# Side-chain choices for a nanobody against a DUF2274 protein

How does a binder grip a surface that is both greasy and charged? The site considered here, on a DUF2274 domain-containing protein from Alphaproteobacteria, is mostly helical, with some loop. Its nonpolar side chains lie among arginines and other polar groups, which are costly to take out of water unless they receive a partner in return.

The target sequence, possibly one domain of the protein, is: MAKLKISELPDEKPVKITVELPANVFRDLQTYAEAVGRHSDRPANDLGRLASAMVARFMATDRAFAKSKRTPALKAK

The starting nanobody (VHH) is: QLQLVETGGGLVKPGGSLRLSCVVSGFTVRNDFMAWVRQAPGKELEWVSTIMSYFDLIYYEDSVRGRFTISTDNAKNTLYLQMSSLKPEDTAVYYCARVGEGLPNDPDGFDPWGQGTQVTVSS

Predicted starting complex, target first:
């Protein structure tokens, strides 16, 4: 398999990007945050941190993408 | 292969303390929502606490807030639950799990799960 040597890199600082959300997606994010917010150790919720965590969770749990990263070579069709 | 292994359960008197550990392999604890869930005899699963340590997002069920502390040791890829001021109603099997989908306090979406460790609070 191709060796992607990510594990040998030093810890990286966070990278910032700017995104736009459809209005209905933004309202869903707010509802999600409200559903867990009453349990928060820090009541001042940060929708940005939650959104970032959701992206991280998606990338960690996307089995098809994870399988693609382990394949040594991606072949053109 | 994803694997979670809980340890640290045992018998403790009311008012006592106990620390549960969950050693994780196959994914990085720091970058995921990780949770503790408990099940008392004859009861449904009850969510206890969730952490996403990279962004310092921490949630507690109301009855444990102020008594339990969830944390991680990212170098050891390990999740902890420090339990203090234990009460008989805290008696349960405690599971660690990764939040897979849905709300981070809803066990229906958690995957994978550990095998559980028994905590018994009794005189």
């Amino acid at each position: 398999m191709a060796k992607l040597k990510i594990s040998e890199l030093p810890d990286e600082k966070p990278v910032k990007i700017t995104v736009e959300l459809p209005a209905n997606v933004f309202r869903d994010l707010q509802t999600y945050a409200e559903a867990v917010g009453r349990h928060s150790d820090r009541p001042a919720n940060d929708l940005g941190r939650l959104a970032s965590a959701m992206v991280a969770r998606f990338m960690a749990t996307d089995r098809a993408f994870a399988k693609s990263k382990r394949t040594p070579a991606l072949k053109a069709k | 292969q994803l694997q979670l292994v809980e340890t640290g359960g045992g018998l403790v008197k009311p008012g006592g303390s106990l620390r549960l550990s969950c050693v994780v392999s196959g994914f990085t604890v720091r970058n995921d929502f990780m949770a503790w869930v408990r099940q008392a005899p004859g009861k449904e699963l009850e969510w206890v606490s969730t952490i996403m340590s990279y962004f310092d997002l921490i949630y507690y069920e109301d009855s444990v807030r102020g008594r339990f502390t969830i944390s991680t040791d990212n170098a050891k890829n390990t999740l902890y639950l420090q339990m203090s001021s234990l009460k008989p109603e805290d008696t349960a099997v405690y599971y660690c799990a990764r939040v897979g989908e849905g709300l981070p306090n809803d066990p229906d979406g958690f995957d994978p799960w550990g095998q559980g460790t028994q905590v018994t609070v009794s005189s």

The structures and binding outcomes here all come from prediction, not from measurement. Residues are numbered sequentially along each chain, not by an antibody scheme. Each step makes an edit to the template, meaning the best design so far, and is judged against it.

Step 1. We look first at R98N, and the predicted call is reduced binding. In the template, R98 of CDR3 only grazes the target's A60 and T61. With the shorter, neutral asparagine, the binder cannot be placed reliably. Arginine's length or charge may matter, but such light contacts do not explain the loss.

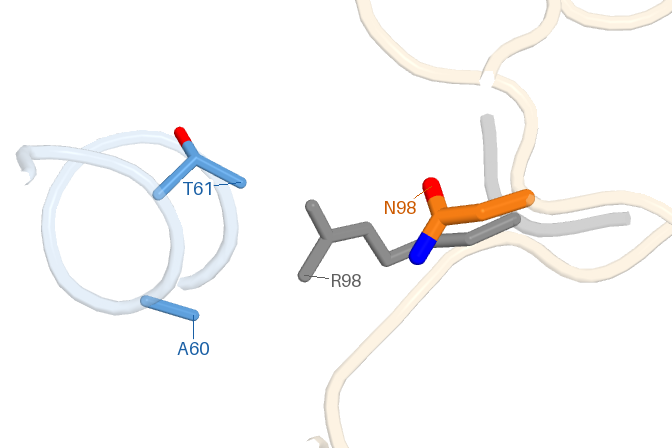
R98N beside target A60 and T61, with the old side chain gray, the new one orange and the target's residues blue. In every panel, a dashed line is a polar contact in that particular model; the discussion ignores those that don't recur across predictions.

Step 2. The binder bearing F55A is predicted to engage the target more tightly than the template does. F55 in CDR2 lies against target R49, S52 and A53, and alanine still reaches R49 and A53. The binder's neighbouring Y54 now hydrogen-bonds to target S52 and rests on A56, while binder D32 gains a salt bridge to target R57. Removing the ring plausibly lets the loop settle closer. F55A joins the template.

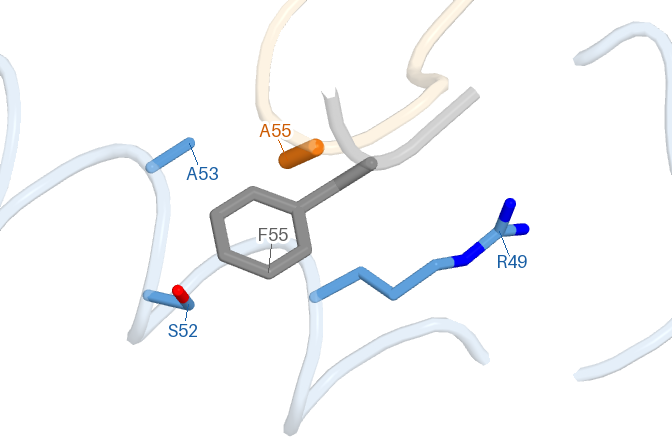
F55A with target R49, S52 and A53.

Step 3. Should Y59E be adopted, the target is expected to be held far more weakly. Y59 in CDR2 spreads across target V36, H39 and S40, where helix gives way to loop. The glutamate variant has no dependable bound arrangement. A flexible, charged side chain is probably a poor substitute for a broad ring on this surface.

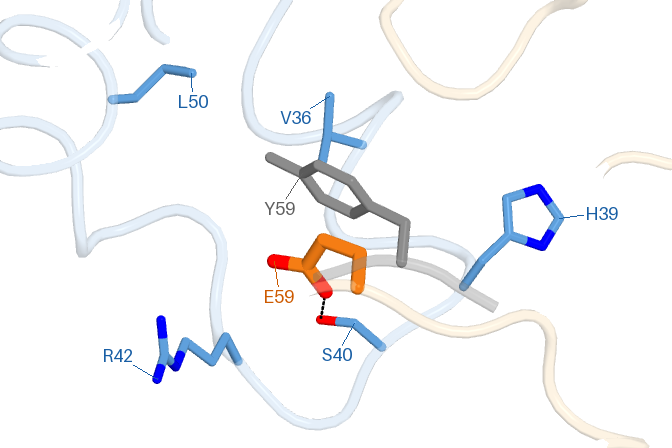
Y59E with target V36, H39, S40, R42 and L50.

Step 4. Upon D32Y, the complex is predicted to form less readily. This CDR1 position trades its salt bridge with target R57 for contact with target A60. The binder's F33 also stops touching R57, and the backbones of V99 and G100 lose their hydrogen bonds to it. The bulky ring seems to unsettle the whole arrangement around that arginine.

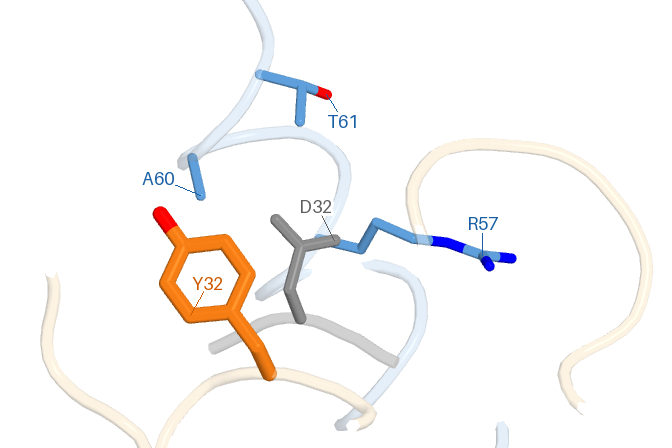
D32Y with target R57, A60 and T61.

Step 5. Y59D likely makes the nanobody a far looser binder than the template, by prediction. The ring that covers target V36, H39 and S40 is gone, and no convincing complex emerges. Aspartate has glutamate's charge and less reach, so it presumably fails to replace the ring for the same reason.

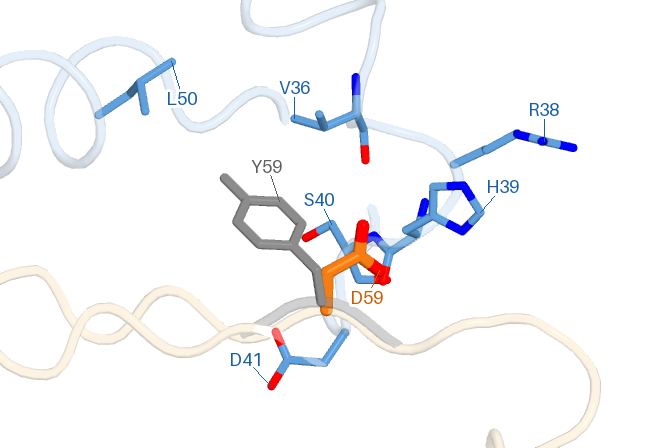
Y59D, laid onto the template's pose, with target V36, R38, H39, S40, D41 and L50.

Step 6. L103I: a worse predicted binder. L103 in CDR3 nestles against the target's Y32, A35 and V36, a largely nonpolar helical patch. With isoleucine, the binder's placement becomes uncertain. These side chains are isomers, so the result suggests that shape matters here: isoleucine branches nearer the backbone than leucine does.

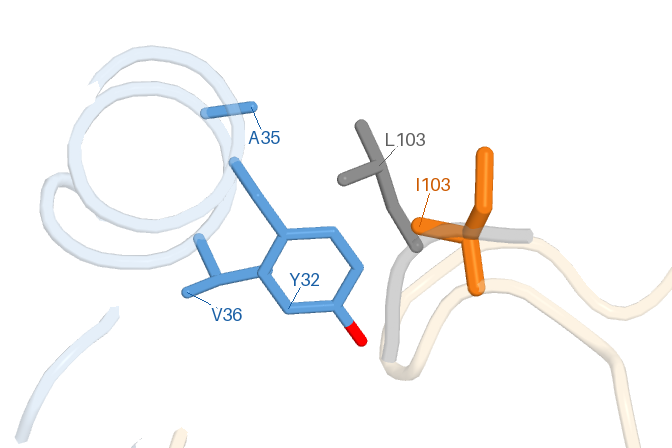
L103I with target Y32, A35 and V36.

Step 7. For L103M, the predicted call is reduced binding. Methionine keeps contact with target Y32 and A35 but misses V36. Binder N105 gains a hydrogen bond to target H39, yet binder D32 and V99 lose their polar links to target R57, and binder A55 leaves target R49. As with isoleucine, a greasy side chain appears insufficient without leucine's forked tip.

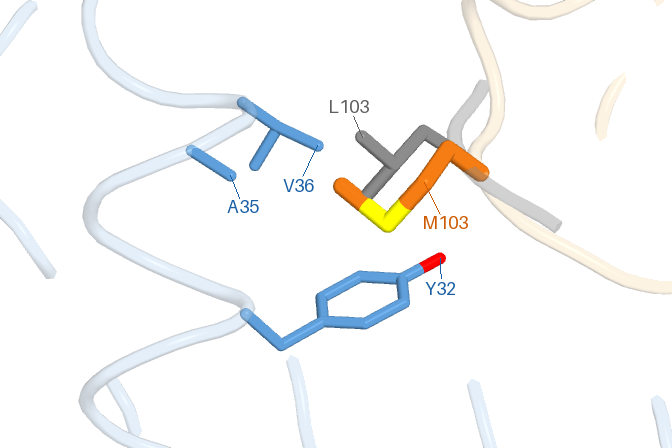
L103M with target Y32, A35 and V36.

Step 8. The binder bearing M52F is modelled as engaging the target less tightly than the template does. M52 in CDR2 touches target A53. Phenylalanine reaches A56 as well, but the hydrogen bond from binder Y54 to target S52 disappears. The rigid ring may win its extra contact at a neighbour's expense.

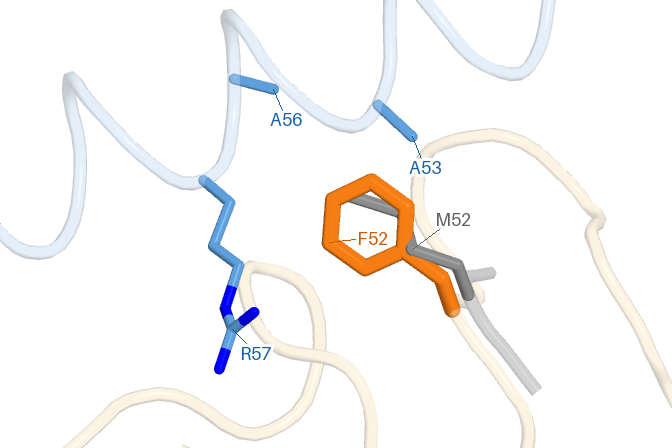
M52F with target A53, A56 and R57.

Step 9. Should P104Y be adopted, the predicted hold on the target will be far weaker. P104 in CDR3 sits against target Y32 and V36, and the tyrosine variant cannot be positioned with confidence. Proline offers a compact nonpolar surface and restrains the backbone, and a large aromatic residue could spoil both the fit and the loop's shape.

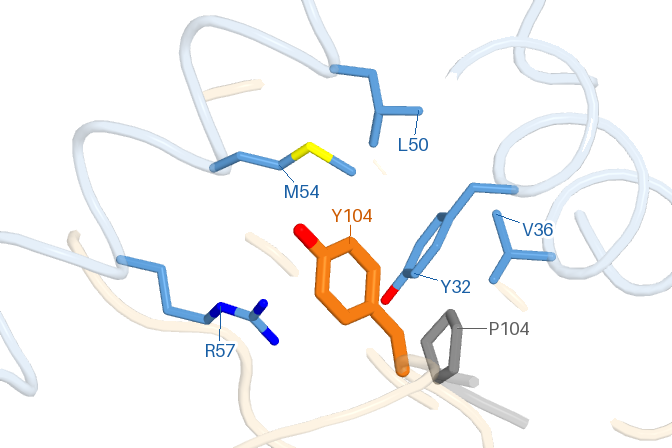
P104Y with target Y32, V36, L50, M54 and R57.

Step 10. Upon D56E, the complex is expected to form more readily. D56 in CDR2 makes a salt bridge with target R42. Glutamate, longer by a methylene group, pairs with both R42 and R49, and that reach is the likely benefit. Elsewhere, binder Y54 gains a hydrogen bond to the backbone of target S52, and the backbone of binder G102 bonds to target R57. In exchange, binder D32 loses its salt bridge to R57, V99 its backbone hydrogen bond to R57, and A55 its contact with target A53. D56E is carried forward.

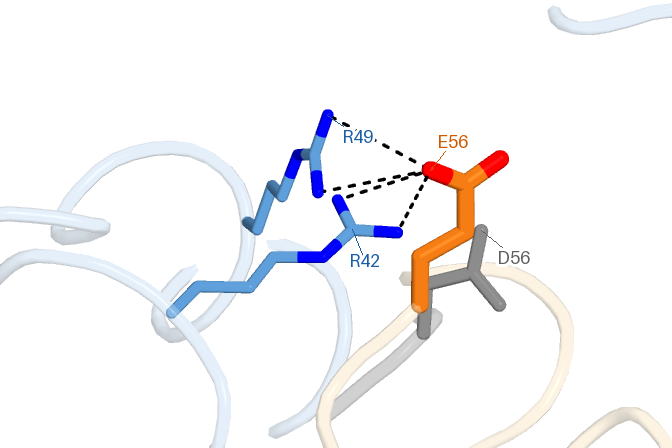
D56E with target R42 and R49.

Step 11. I58R likely gives a looser binder than the template, as modelled. I58 in CDR2 leans on target D41, and their backbones share a hydrogen bond. Arginine still touches D41 but loses that bond and forms no salt bridge with it. Binder D32 regains target R57, and binder F33 and M52 pick up target M54 and L50 respectively. However, Y54 loses its hydrogen bonds to target S52, and E56 its bridge to target R49. The disturbance along CDR2 apparently outweighs the gains.

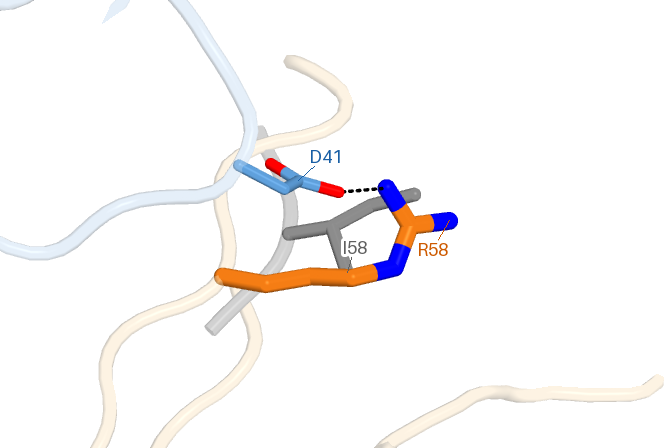
I58R with target D41.

Step 12. D32N: a better binder, by prediction. In this template, binder D32 no longer pairs with target R57 and merely brushes A60. Asparagine is similarly peripheral, skimming target A60 and T61, so the contacts offer no clear explanation. One possibility is that an unpaired charge carries a cost, which the amide removes without adding tyrosine's bulk. D32N enters the template.

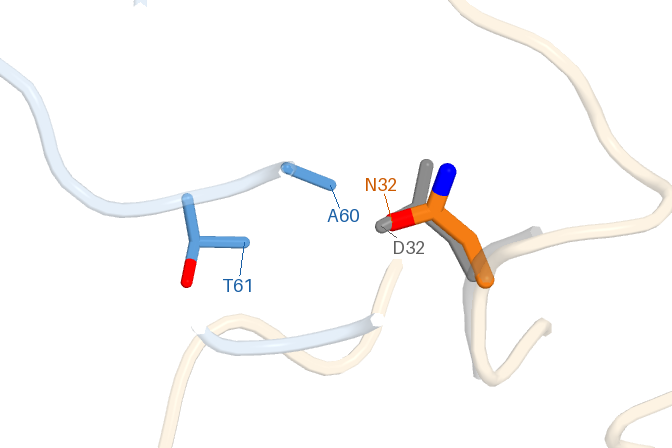
D32N with target A60 and T61.

Step 13. Turning to Y54L, the predicted call is greatly reduced binding. Y54 in CDR2 hydrogen-bonds to both the side chain and the backbone of target S52 while resting on A56. Leucine has no hydroxyl for those bonds and scarcely reaches A56. Binder A55 recovers contact with target A53, but this seems small compensation.

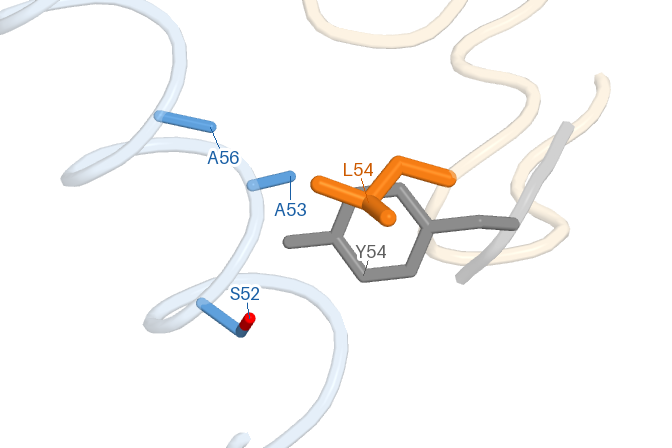
Y54L with target S52, A53 and A56.

Step 14. The binder bearing Y59V is computed to engage the target far less tightly than the template does. Valine still touches target V36, H39 and S40, and new links appear from binder L57 to target V36, from the I58 backbone to target S40, and from R65 to target D41. Yet binder Y54 loses its hold on target S52 and A56. Since an uncharged replacement also fares badly, the full ring at position 59 may be needed to seat the rest of CDR2.

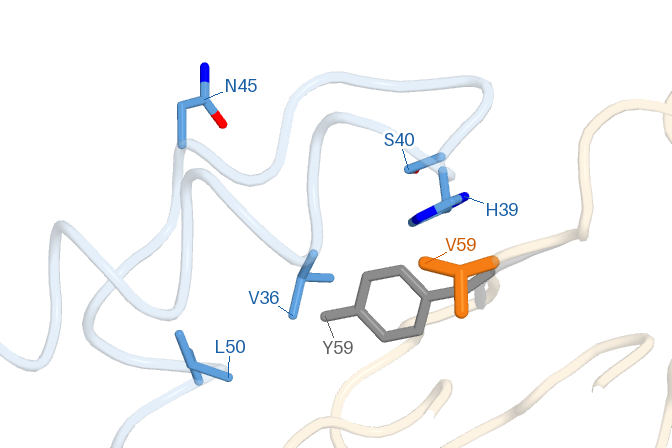
Y59V with target V36, H39, S40, N45 and L50.

Step 15. Should G100E be adopted, the target is predicted to be held about equally tightly. G100 in CDR3 has only glancing contact with target R57 and T61. Glutamate lies against T61 without forming a salt bridge, and the added contact appears to bring little net benefit. The template keeps glycine.

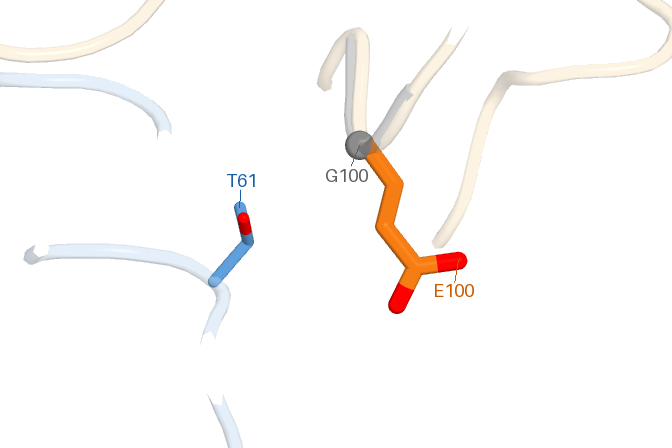
G100E with target T61.

Step 16. Upon N31T, the modelled complex forms about as readily. N31 in CDR1 is just within reach of target A56 and R57, and threonine only skims A56. Both small polar residues probably contribute little at this edge, and N31 stays.

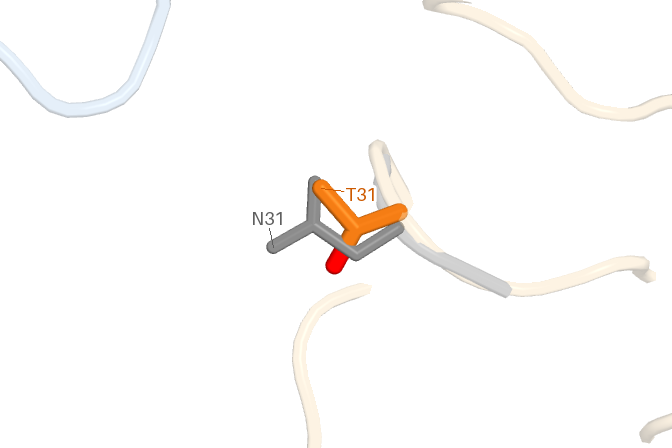
N31T, with no target residue close enough to be drawn.

Step 17. R98E likely makes the nanobody a far looser binder than the template, according to the prediction. R98 now rests against target T61, whereas glutamate hardly meets A60 or T61. This modest change in contact does not account for so large a drop. Taken with R98N, it suggests that a long, positive side chain helps, perhaps by supporting the shape of CDR3.

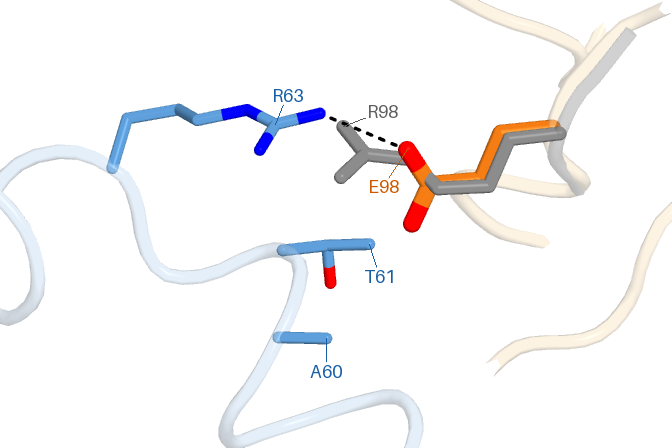
R98E with target A60, T61 and R63.

The best design overall carries F55A, D56E and D32N. It ranks far above the start in predicted binding, with moderate confidence in the modelled interface.

Its sequence is: QLQLVETGGGLVKPGGSLRLSCVVSGFTVRNNFMAWVRQAPGKELEWVSTIMSYAELIYYEDSVRGRFTISTDNAKNTLYLQMSSLKPEDTAVYYCARVGEGLPNDPDGFDPWGQGTQVTVSS

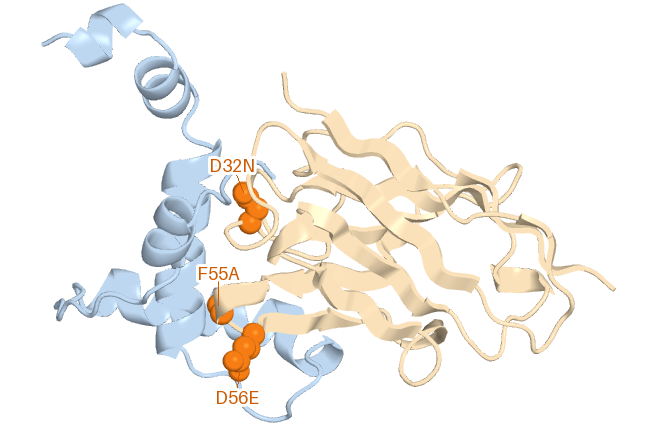
The whole final complex, with the target pale blue, the binder pale orange and the side chains that differ from the start as orange spheres.

What, then, does this target want from a binder? In CDR2, the predictions favor tyrosine at 54 to hydrogen-bond with target S52, and tyrosine at 59 to cover target V36, H39 and S40. They prefer a small alanine at 55, flexible methionine at 52, and an acid at 56 long enough to reach target R42 and R49. Binder I58 and the framework's Y60 pair backbone to backbone with target D41 and H39. Framework W47, D62 and R65 add contacts around target R38 and H39, though no step tests the framework.

In CDR3, the predictions favor leucine at 103 and proline at 104 against the target's Y32 and V36, with arginine retained at 98. In CDR1, small, neutral asparagine is preferred at 32. Binder positions 31 and 100 tolerate the edits tried. The changes to avoid, on these predictions, are new aromatic bulk at 32, 52 or 104, arginine at 58, an acid at 98, and the loss of either tyrosine at 54 or 59.